# What does a Shewanella DUF3630 family protein want from a nanobody?

The target is a DUF3630 family protein from Shewanella, possibly one domain of it.

Target sequence, numbered from its first residue: MKVQFVESLLTAYAEVNLSAWDNLRLVLSECAHHGCEARGFEVEFVSDSGQAQHYWVEVGDMWLDCGRTNAYSATITRLSDAQVSRANTKKALECAILSQEQIGLLCMQNAHFDHC

Starting nanobody, numbered straight along the chain: QVQLQESGGGTVQPGGSLKLSCSAAPEISSRLKMMGWFRQAPGQEREFVAGILLSSGFAYYADSVKGRFTISRDNAMNAVYLQMNSVKAEDTAVYYCAASGRYANFKAAEKYDYWGQGTQVTVSS

Computed backbone of the complex, before any changes:
Amino acid sequence: MKVQFVESLLTAYAEVNLSAWDNLRLVLSECAHHGCEARGFEVEFVSDSGQAQHYWVEVGDMWLDCGRTNAYSATITRLSDAQVSRANTKKALECAILSQEQIGLLCMQNAHFDHC
Amino acid sequence: QVQLQESGGGTVQPGGSLKLSCSAAPEISSRLKMMGWFRQAPGQEREFVAGILLSSGFAYYADSVKGRFTISRDNAMNAVYLQMNSVKAEDTAVYYCAASGRYANFKAAEKYDYWGQGTQVTVSS
Repeated sequence: MKVQFVESLLTAYAEVNLSAWDNLRLVLSECAHHGCEARGFEVEFVSDSGQAQHYWVEVGDMWLDCGRTNAYSATITRLSDAQVSRANTKKALECAILSQEQIGLLCMQNAHFDHC
Repeated sequence: QVQLQESGGGTVQPGGSLKLSCSAAPEISSRLKMMGWFRQAPGQEREFVAGILLSSGFAYYADSVKGRFTISRDNAMNAVYLQMNSVKAEDTAVYYCAASGRYANFKAAEKYDYWGQGTQVTVSS
């Protein structure tokens, strides 16, 4: 059920290319509407081109990349286990978790919903 | 056979407020996934104003209206609204309601399957 929901979400929003922040808000809002537990993160990792910060969403044991925090347009993608591991193990990583209050504020402005 | 019907247009002074409404016909309402508002001033290209996902109510705005306009929907998801506050002369345009049976880029007019006939908003000094 969670895998099928995530796949449906990615398929439905493949063409919705918003800023990374708005992608994060979109994913959290849709997960809450469908009663799926989801947690937002600001993640820092090092790549060949230097350090980058992304917004990620954890849905169950799956991870979605919403894009670089400063991106004005990004595609939401599902991260592989290897990608998630690399981000946690190679450099000091910052991971910001949106509180229930922060998620509620985002969704109260746009929709009424429940969490997973 | 009107599938989307706008209402609420009119004349408003700069700094004032106006609320637009759009109703979807019952024949299409159950299959809609997103709705939006576009506007077109004389001699200008049509531009995106605001869009909303009918699932969660997630809303997205053009930079030119962010903080001033609010898109919303009713609980039955057969109508959407555009609350226009702090209006400026540059907001003068025909406002079109649009709807899609698919999720897609809010700003891409070609992704919307249904369109209203438009309602005039005039901001007079």

Nothing here was measured: the structures are computed, and the effect of each mutation was inferred from how a structure prediction model judged the interface.

## 1. L53I + Y103L

Leu53, in the nanobody's CDR2, packed against Tyr13, Leu26 and Glu30 of the target. Tyr103, in CDR3, lay against the target's Ala12 and Tyr13. This variant changed both to other aliphatic residues.

Predicted affinity stayed about the same, so the starting design remained the reference. Leu103 kept both of the tyrosine's contacts, while Ile53 held only Tyr13. Nearby, Ser55 lost its hydrogen bond to Glu30, and Ser56 no longer packed on Ser29 or Glu30. The likely lesson is that the Ala12/Tyr13 patch accepts a greasy side chain without an aromatic ring.

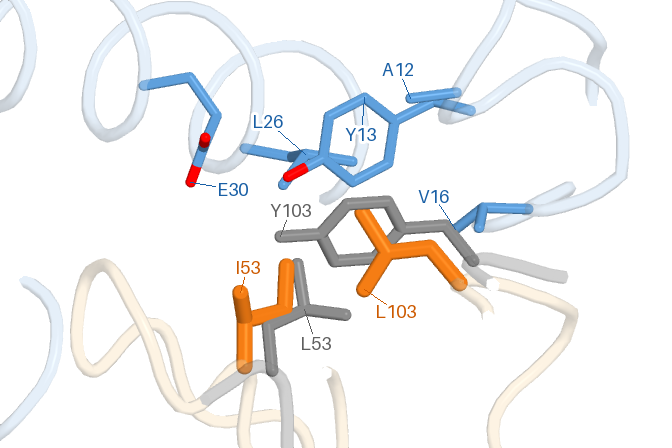
L53I and Y103L near target residues Ala12, Tyr13, Val16, Leu26 and Glu30; old side chains are gray, new ones orange and the target's blue. Each close-up shows one of several predicted models, with close polar atoms joined by dashes; the discussion ignores those that don't recur across predictions.

## 2. A59Q + K111R

Ala59, in CDR2, made only marginal contact with the target's Arg25 and Asn110. Lys111, in CDR3, formed a salt bridge with the target's Glu15. The variant put a longer, polar side chain at 59 and exchanged one positive charge for another at 111.

Predicted affinity increased, and both mutations were carried into the new reference. Gln59 packed on Cys107 and shared a backbone-to-backbone hydrogen bond with it, while Arg111 kept the salt bridge. The binder's Tyr61 and Lys66 also came to rest on Gln109. The extra reach of glutamine probably helped, but the two mutations were not tested apart.

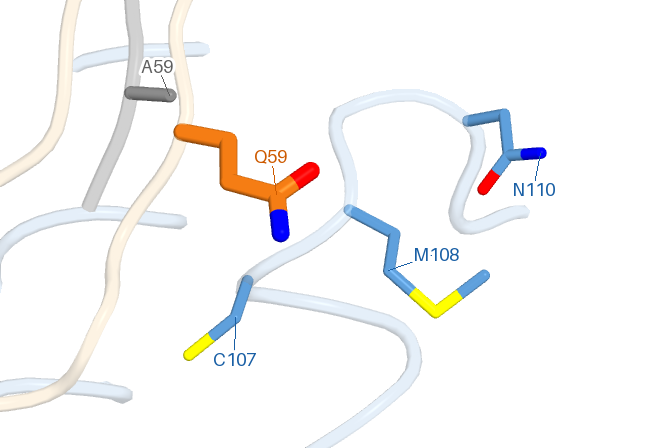
A59Q beside target residues Cys107, Met108 and Asn110.

## 3. S55G + Q59A

Ser55, in CDR2, hydrogen-bonded to Glu30 through its side chain and to His33 through its backbone. Gln59 had the Cys107 contacts just described. This variant removed the side chain at 55 and returned 59 to alanine.

Predicted affinity decreased, and the reference was kept. Gly55 retained the backbone bond to His33 but had no side chain to offer Glu30. Ala59 lost Cys107, though its backbone now bonded to Arg25. Leu53 also came away from Leu26, and Lys66 from Gln109. Losing two polar side chains at once is a plausible cause, with the shares unknown.

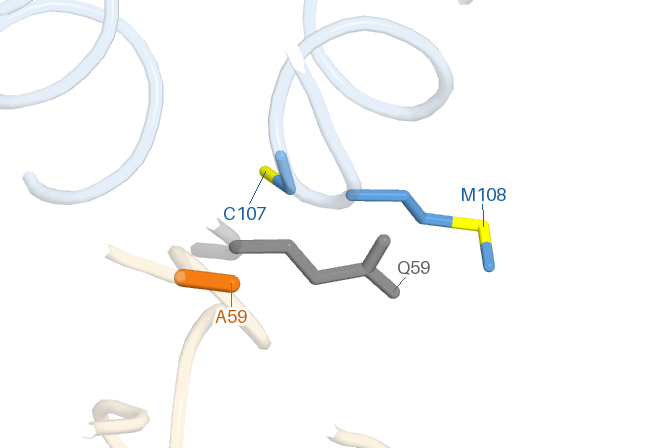
Q59A beside target residues Cys107 and Met108.

## 4. F58M + F106Y

Phe58, in CDR2, packed on the target's Leu18, Arg25 and Leu26. Phe106, in CDR3, made slight contact with Leu18. Methionine replaced the first and tyrosine the second.

There was a large drop in predicted affinity, and the reference stood. The model could not place either new side chain with confidence. Methionine is greasy but lacks a ring, and tyrosine brings a polar hydroxyl towards a leucine; either might be at fault, and this pair cannot say which.

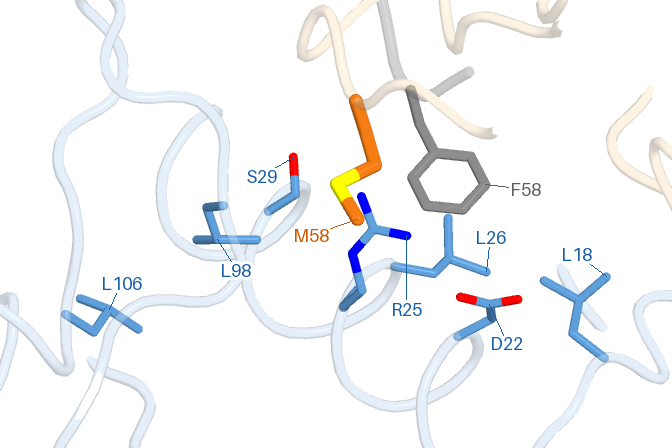
F58M among target residues Leu18, Asp22, Arg25, Leu26, Ser29, Leu98 and Leu106.

## 5. F58Y + Y60N

Phe58 again started from its packing on Leu18, Arg25 and Leu26. Tyr60, also in CDR2, lay against the target's Leu18 and Asp22. Here 58 gained a hydroxyl, and 60 went from a large aromatic to a small polar residue.

Predicted affinity decreased sharply, leaving the reference unchanged. Neither Tyr58 nor Asn60 settled into a reliable position. Asparagine offers much less surface to cover Leu18, but with both positions altered, that remains only one possible explanation.

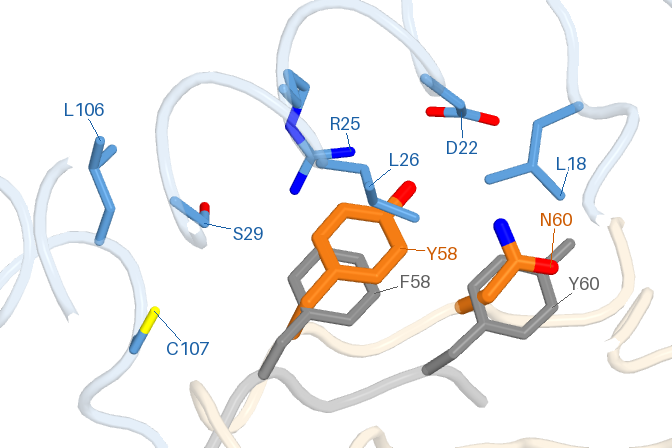
F58Y and Y60N among target residues Leu18, Asp22, Arg25, Leu26, Ser29, Leu106 and Cys107.

## 6. F58Y

This variant made the phenylalanine-to-tyrosine change at 58 alone, at the same contacts with Leu18, Arg25 and Leu26.

Predicted affinity decreased by a large margin, and the reference did not change. Tyr58 had no trustworthy placement on the target. Because nothing else was altered, the loss belongs to this mutation. The two side chains differ by one hydroxyl, so the probable problem is a polar group in a largely greasy site.

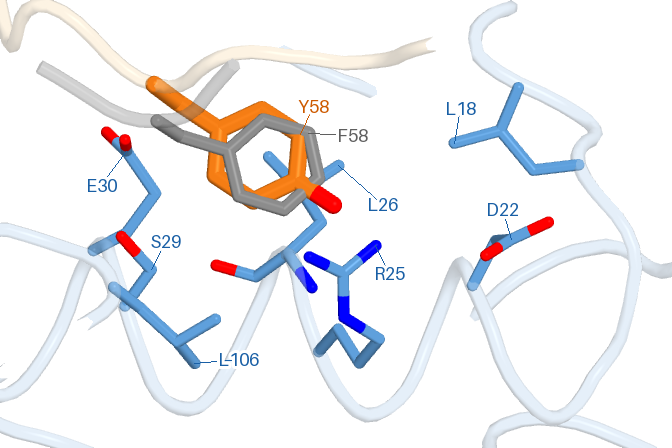
F58Y among target residues Leu18, Asp22, Arg25, Leu26, Ser29, Glu30 and Leu106.

## 7. F58L + R111N

Leucine now replaced Phe58, keeping the site nonpolar but without a ring. At 111, neutral asparagine replaced the arginine that held the salt bridge with Glu15.

The result was much lower predicted affinity, so the reference was retained. Leu58 still touched Arg25 and Leu26 and reached Cys107, but it lost Leu18. Asn111 had no lasting contact with the target, and Leu53 let go of Leu26. An uncharged side chain cannot form a salt bridge, which probably contributed alongside the poorer packing at 58.

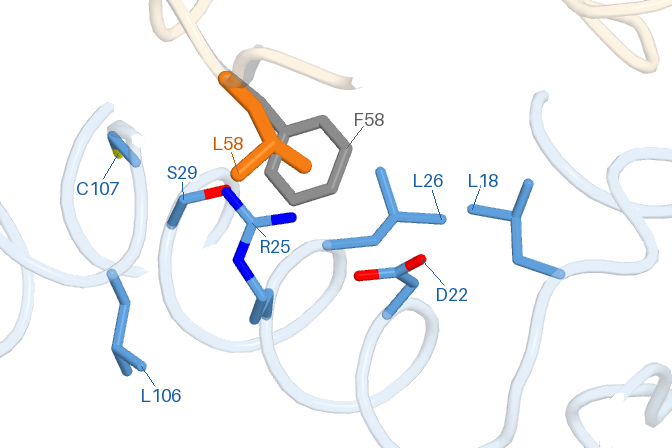
F58L among target residues Leu18, Asp22, Arg25, Leu26, Ser29, Leu106 and Cys107.

## 8. S56N + N105I

Ser56, in CDR2, packed on Ser29, Glu30 and His33 and hydrogen-bonded to Glu30 through both side chain and backbone. Asn105, in CDR3, shared a backbone-to-backbone hydrogen bond with Glu15. The variant enlarged the first and made the second greasy.

Predicted affinity fell a long way, and the reference held. Neither Asn56 nor Ile105 was positioned with confidence. Serine is small and sits among three target residues, so a bulkier side chain may not fit there, though Ile105 could equally be responsible.

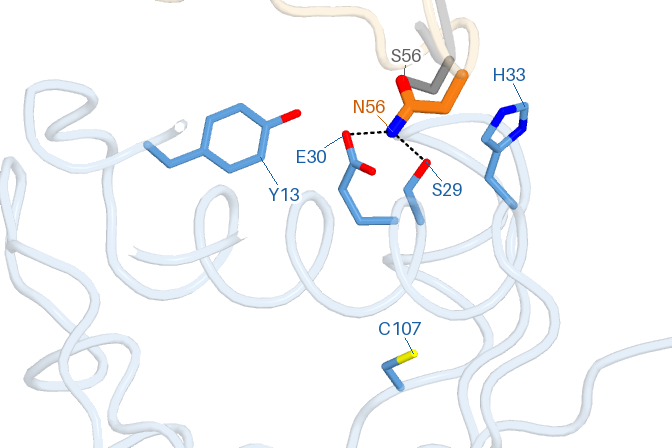
S56N among target residues Tyr13, Ser29, Glu30, His33 and Cys107.

## 9. A104Y + F106L

Ala104, in CDR3, only grazed the target's Glu15 and Val16, and Phe106 had its light contact with Leu18. Position 104 gained a large aromatic while 106 lost one.

Predicted affinity was far lower, and the reference stayed in place. Tyr104 did pack on Glu15, but Leu106 kept no stable contact, and Leu53 moved off Glu30. The new contact evidently did not compensate; the smaller, ringless side chain at 106 is a reasonable suspect.

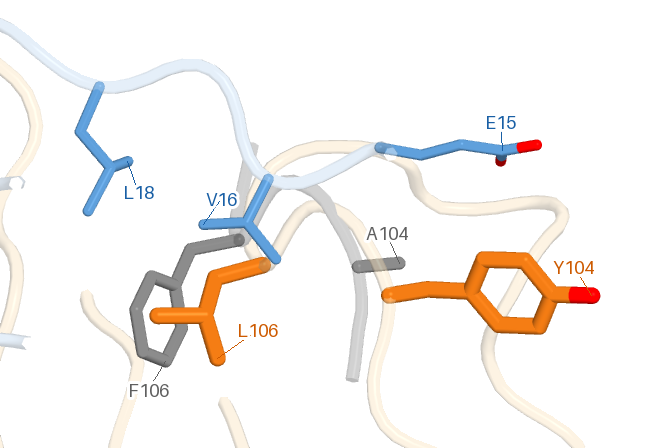
A104Y and F106L near target residues Glu15, Val16 and Leu18.

## 10. Y103L + A104F

Tyr103 packed on Ala12 and Tyr13, and Ala104 still made only marginal contact with Glu15 and Val16. Leucine came in at 103 and phenylalanine at 104.

Predicted affinity increased, and both mutations joined the reference. Leu103 kept the tyrosine's contacts, and Phe104 touched Glu15 and Val16 no more firmly than alanine had. The side chain of Asn105 gained a hydrogen bond to the backbone of Val16. Against that, Leu53 lost Leu26 and Glu30, and Ser55 lost its bond to Glu30. The contacts do not clearly explain the gain, nor which mutation brought it.

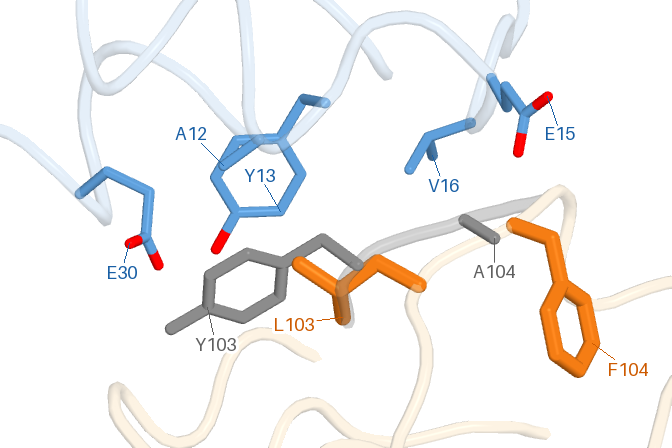
Y103L and A104F near target residues Ala12, Tyr13, Glu15, Val16 and Glu30.

## 11. S55Y + R111N

In the updated reference, Ser55 kept its backbone hydrogen bond to His33, and Arg111 its salt bridge with Glu15. This variant placed a bulky aromatic at 55 and removed the charge at 111.

Predicted affinity decreased greatly, so the reference was not replaced. Tyr55 had only a glancing contact with His33, and Asn111 none that lasted. Asn105 also lost its bond to Val16, although Lys66 packed on Gln109 again. Loss of the charge pairing with Glu15 is a likely factor, but the bulk at 55 may matter too.

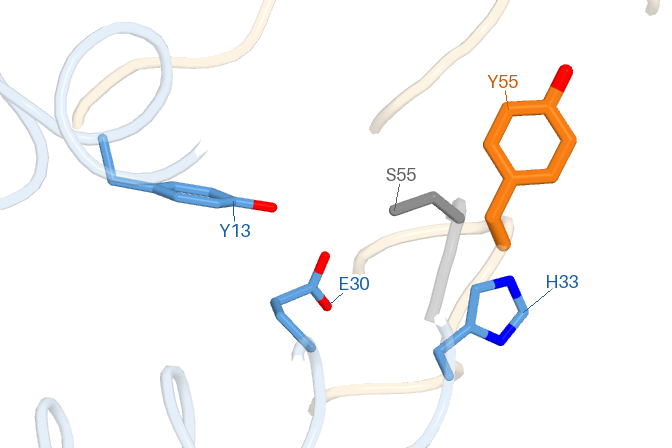
S55Y near target residues Tyr13, Glu30 and His33.

## 12. F58Y + N105V

Phe58 now packed on Leu18, Arg25, Leu26 and Ser29. Asn105 paired backbone to backbone with Glu15, and its side chain hydrogen-bonded to the backbones of Val16 and Asn17. Tyrosine and valine took their places.

Predicted affinity dropped heavily, with no change to the reference. The model gave neither new residue a dependable position. Valine's side chain cannot hydrogen-bond, which may have hurt, but F58Y alone had already been very costly, so this pair says little about 105.

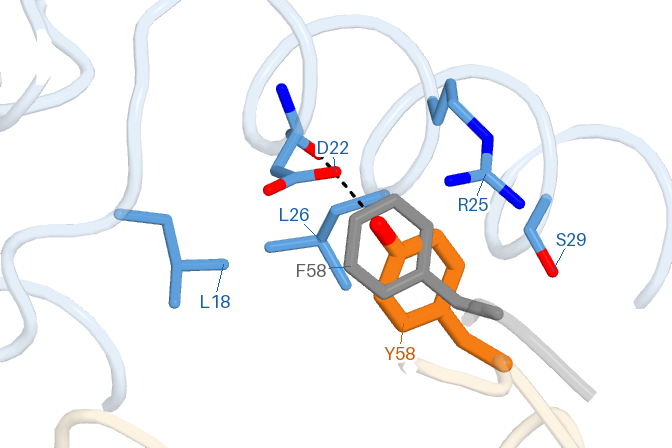
F58Y among target residues Leu18, Asp22, Arg25, Leu26 and Ser29.

## 13. K107N

Lys107, in CDR3, had no steady contact with the target. The single mutation replaced its long, charged side chain with a shorter, neutral one.

Predicted affinity increased, and K107N entered the reference. Asn107 did not touch the target either. Elsewhere, Leu53 regained Leu26, Ser55 its hydrogen bond to Glu30 and Ser56 its packing on Ser29, while Asn105 lost its bond to Val16. The benefit must be indirect, and the contacts do not show how it arose.

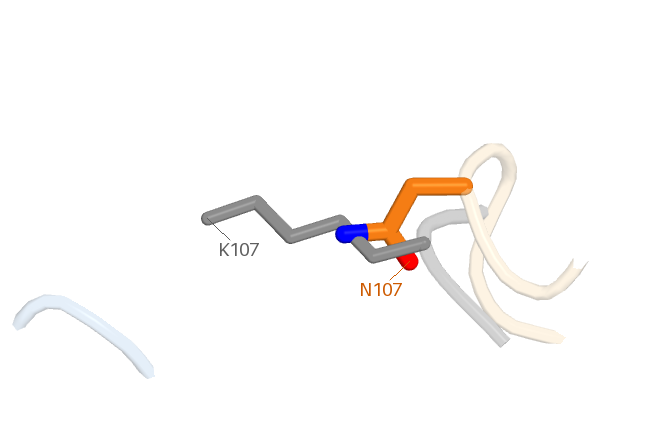
K107N, with no target residue close enough to be drawn.

## 14. F106Y

Phe106 now packed properly on Leu18. This variant added only the hydroxyl that turns it into tyrosine.

Predicted affinity decreased by a wide margin, and the reference was kept. Tyr106 had no stable contact with the target. Asn105 gained packing on Val16, but Leu53 lost Leu26 and the backbone of Ser56 lost its bond to Glu30. With a single mutation the cause is isolated: a polar group probably suits poorly the spot facing Leu18.

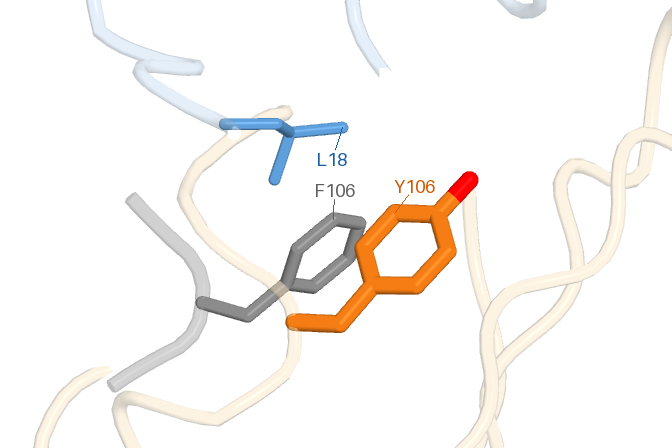
F106Y near target residue Leu18.

## 15. F58W + N105V

Phe58 packed on Leu18, Arg25 and Leu26. Asn105 held its backbone pairing with Glu15, packed on Asn17 and hydrogen-bonded through its side chain to that residue's backbone. Tryptophan and valine were introduced.

A severe fall in predicted affinity followed, and the reference remained. Neither replacement was confidently located. Tryptophan is aromatic but larger than phenylalanine, so it may be too big for the site; the loss of asparagine's hydrogen bonding is an equally fair suspicion.

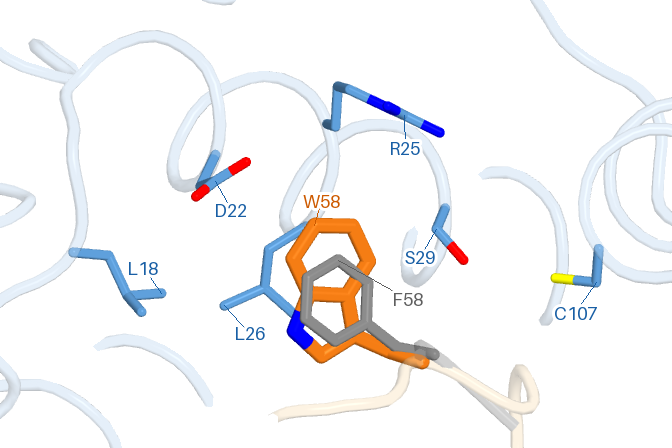
F58W among target residues Leu18, Asp22, Arg25, Leu26, Ser29 and Cys107.

## 16. S56R + F58L

Ser56 packed on Ser29, Glu30 and His33, with side-chain and backbone hydrogen bonds to Glu30. Phe58 had its usual three partners. Arginine replaced the serine and leucine the phenylalanine.

Predicted affinity was much reduced, and the reference carried through. Neither new side chain had a reliable place in the model. Arginine's positive charge might have been expected to suit Glu30, but its size probably counts against it where serine fits closely. The pairing leaves the blame shared.

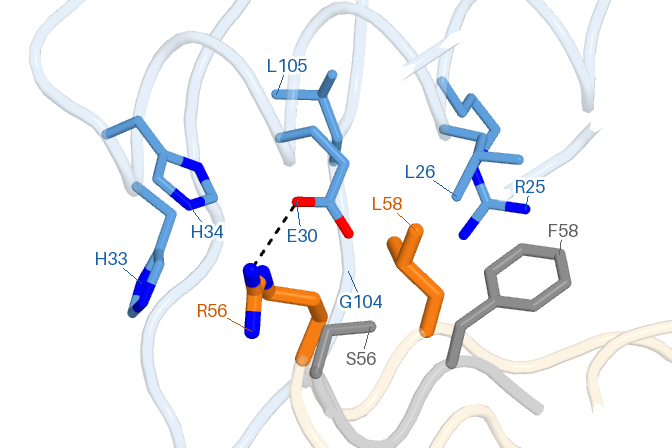
S56R and F58L near target residues Arg25, Leu26, Glu30, His33, His34, Gly104 and Leu105.

## The resulting design

The overall best was the reference set by K107N, carrying A59Q, Y103L, A104F, K107N and K111R. Its predicted affinity was far higher than that of the starting nanobody.

Final sequence: QVQLQESGGGTVQPGGSLKLSCSAAPEISSRLKMMGWFRQAPGQEREFVAGILLSSGFQYYADSVKGRFTISRDNAMNAVYLQMNSVKAEDTAVYYCAASGRLFNFNAAERYDYWGQGTQVTVSS

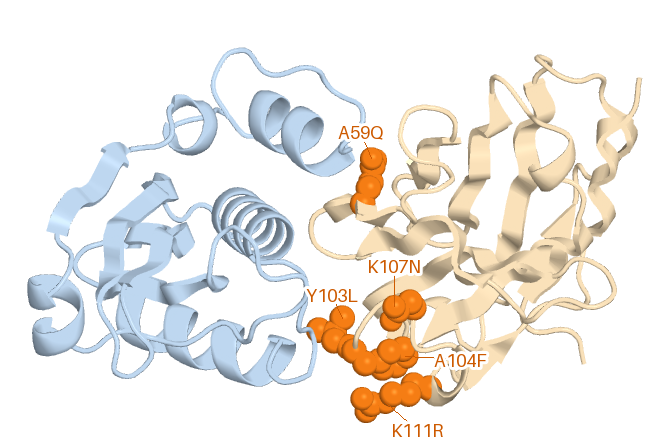
The whole final complex, with the target pale blue, the binder pale orange and the side chains that differ from the start shown as orange spheres.

## What this target wants from a binder

The predictions favor phenylalanine at 58, against Leu18, Arg25 and Leu26. Tyrosine failed there on its own, and methionine, leucine and tryptophan all appeared in variants that fell sharply, so both a hydroxyl and a change of size or shape look risky. Phenylalanine is also favored at 106, facing Leu18: tyrosine alone was costly, and leucine did badly in a pair.

Position 111 calls for a positive charge to meet Glu15. Lysine and arginine both made the salt bridge, while both variants with asparagine lost it, though each carried a second mutation. Small serines at 55 and 56 suit the Glu30 and His33 region, and asparagine at 105 suits the loop around Glu15 to Asn17. Their replacements all came in pairs, so that advice is less certain, as is keeping Tyr60 over Leu18 and Asp22.

At 103, leucine covers Ala12 and Tyr13 as well as tyrosine does. Leucine at 53 is a sensible default, since isoleucine kept fewer contacts without a clear change in predicted affinity. Glutamine at 59 is favored, but its contacts shifted: in the final model its backbone bonds to Arg25 instead of Cys107. Phenylalanine at 104 came with a gain that it shares with Y103L. Asparagine at 107 helped on its own without touching the target, a reminder that contacts do not explain everything.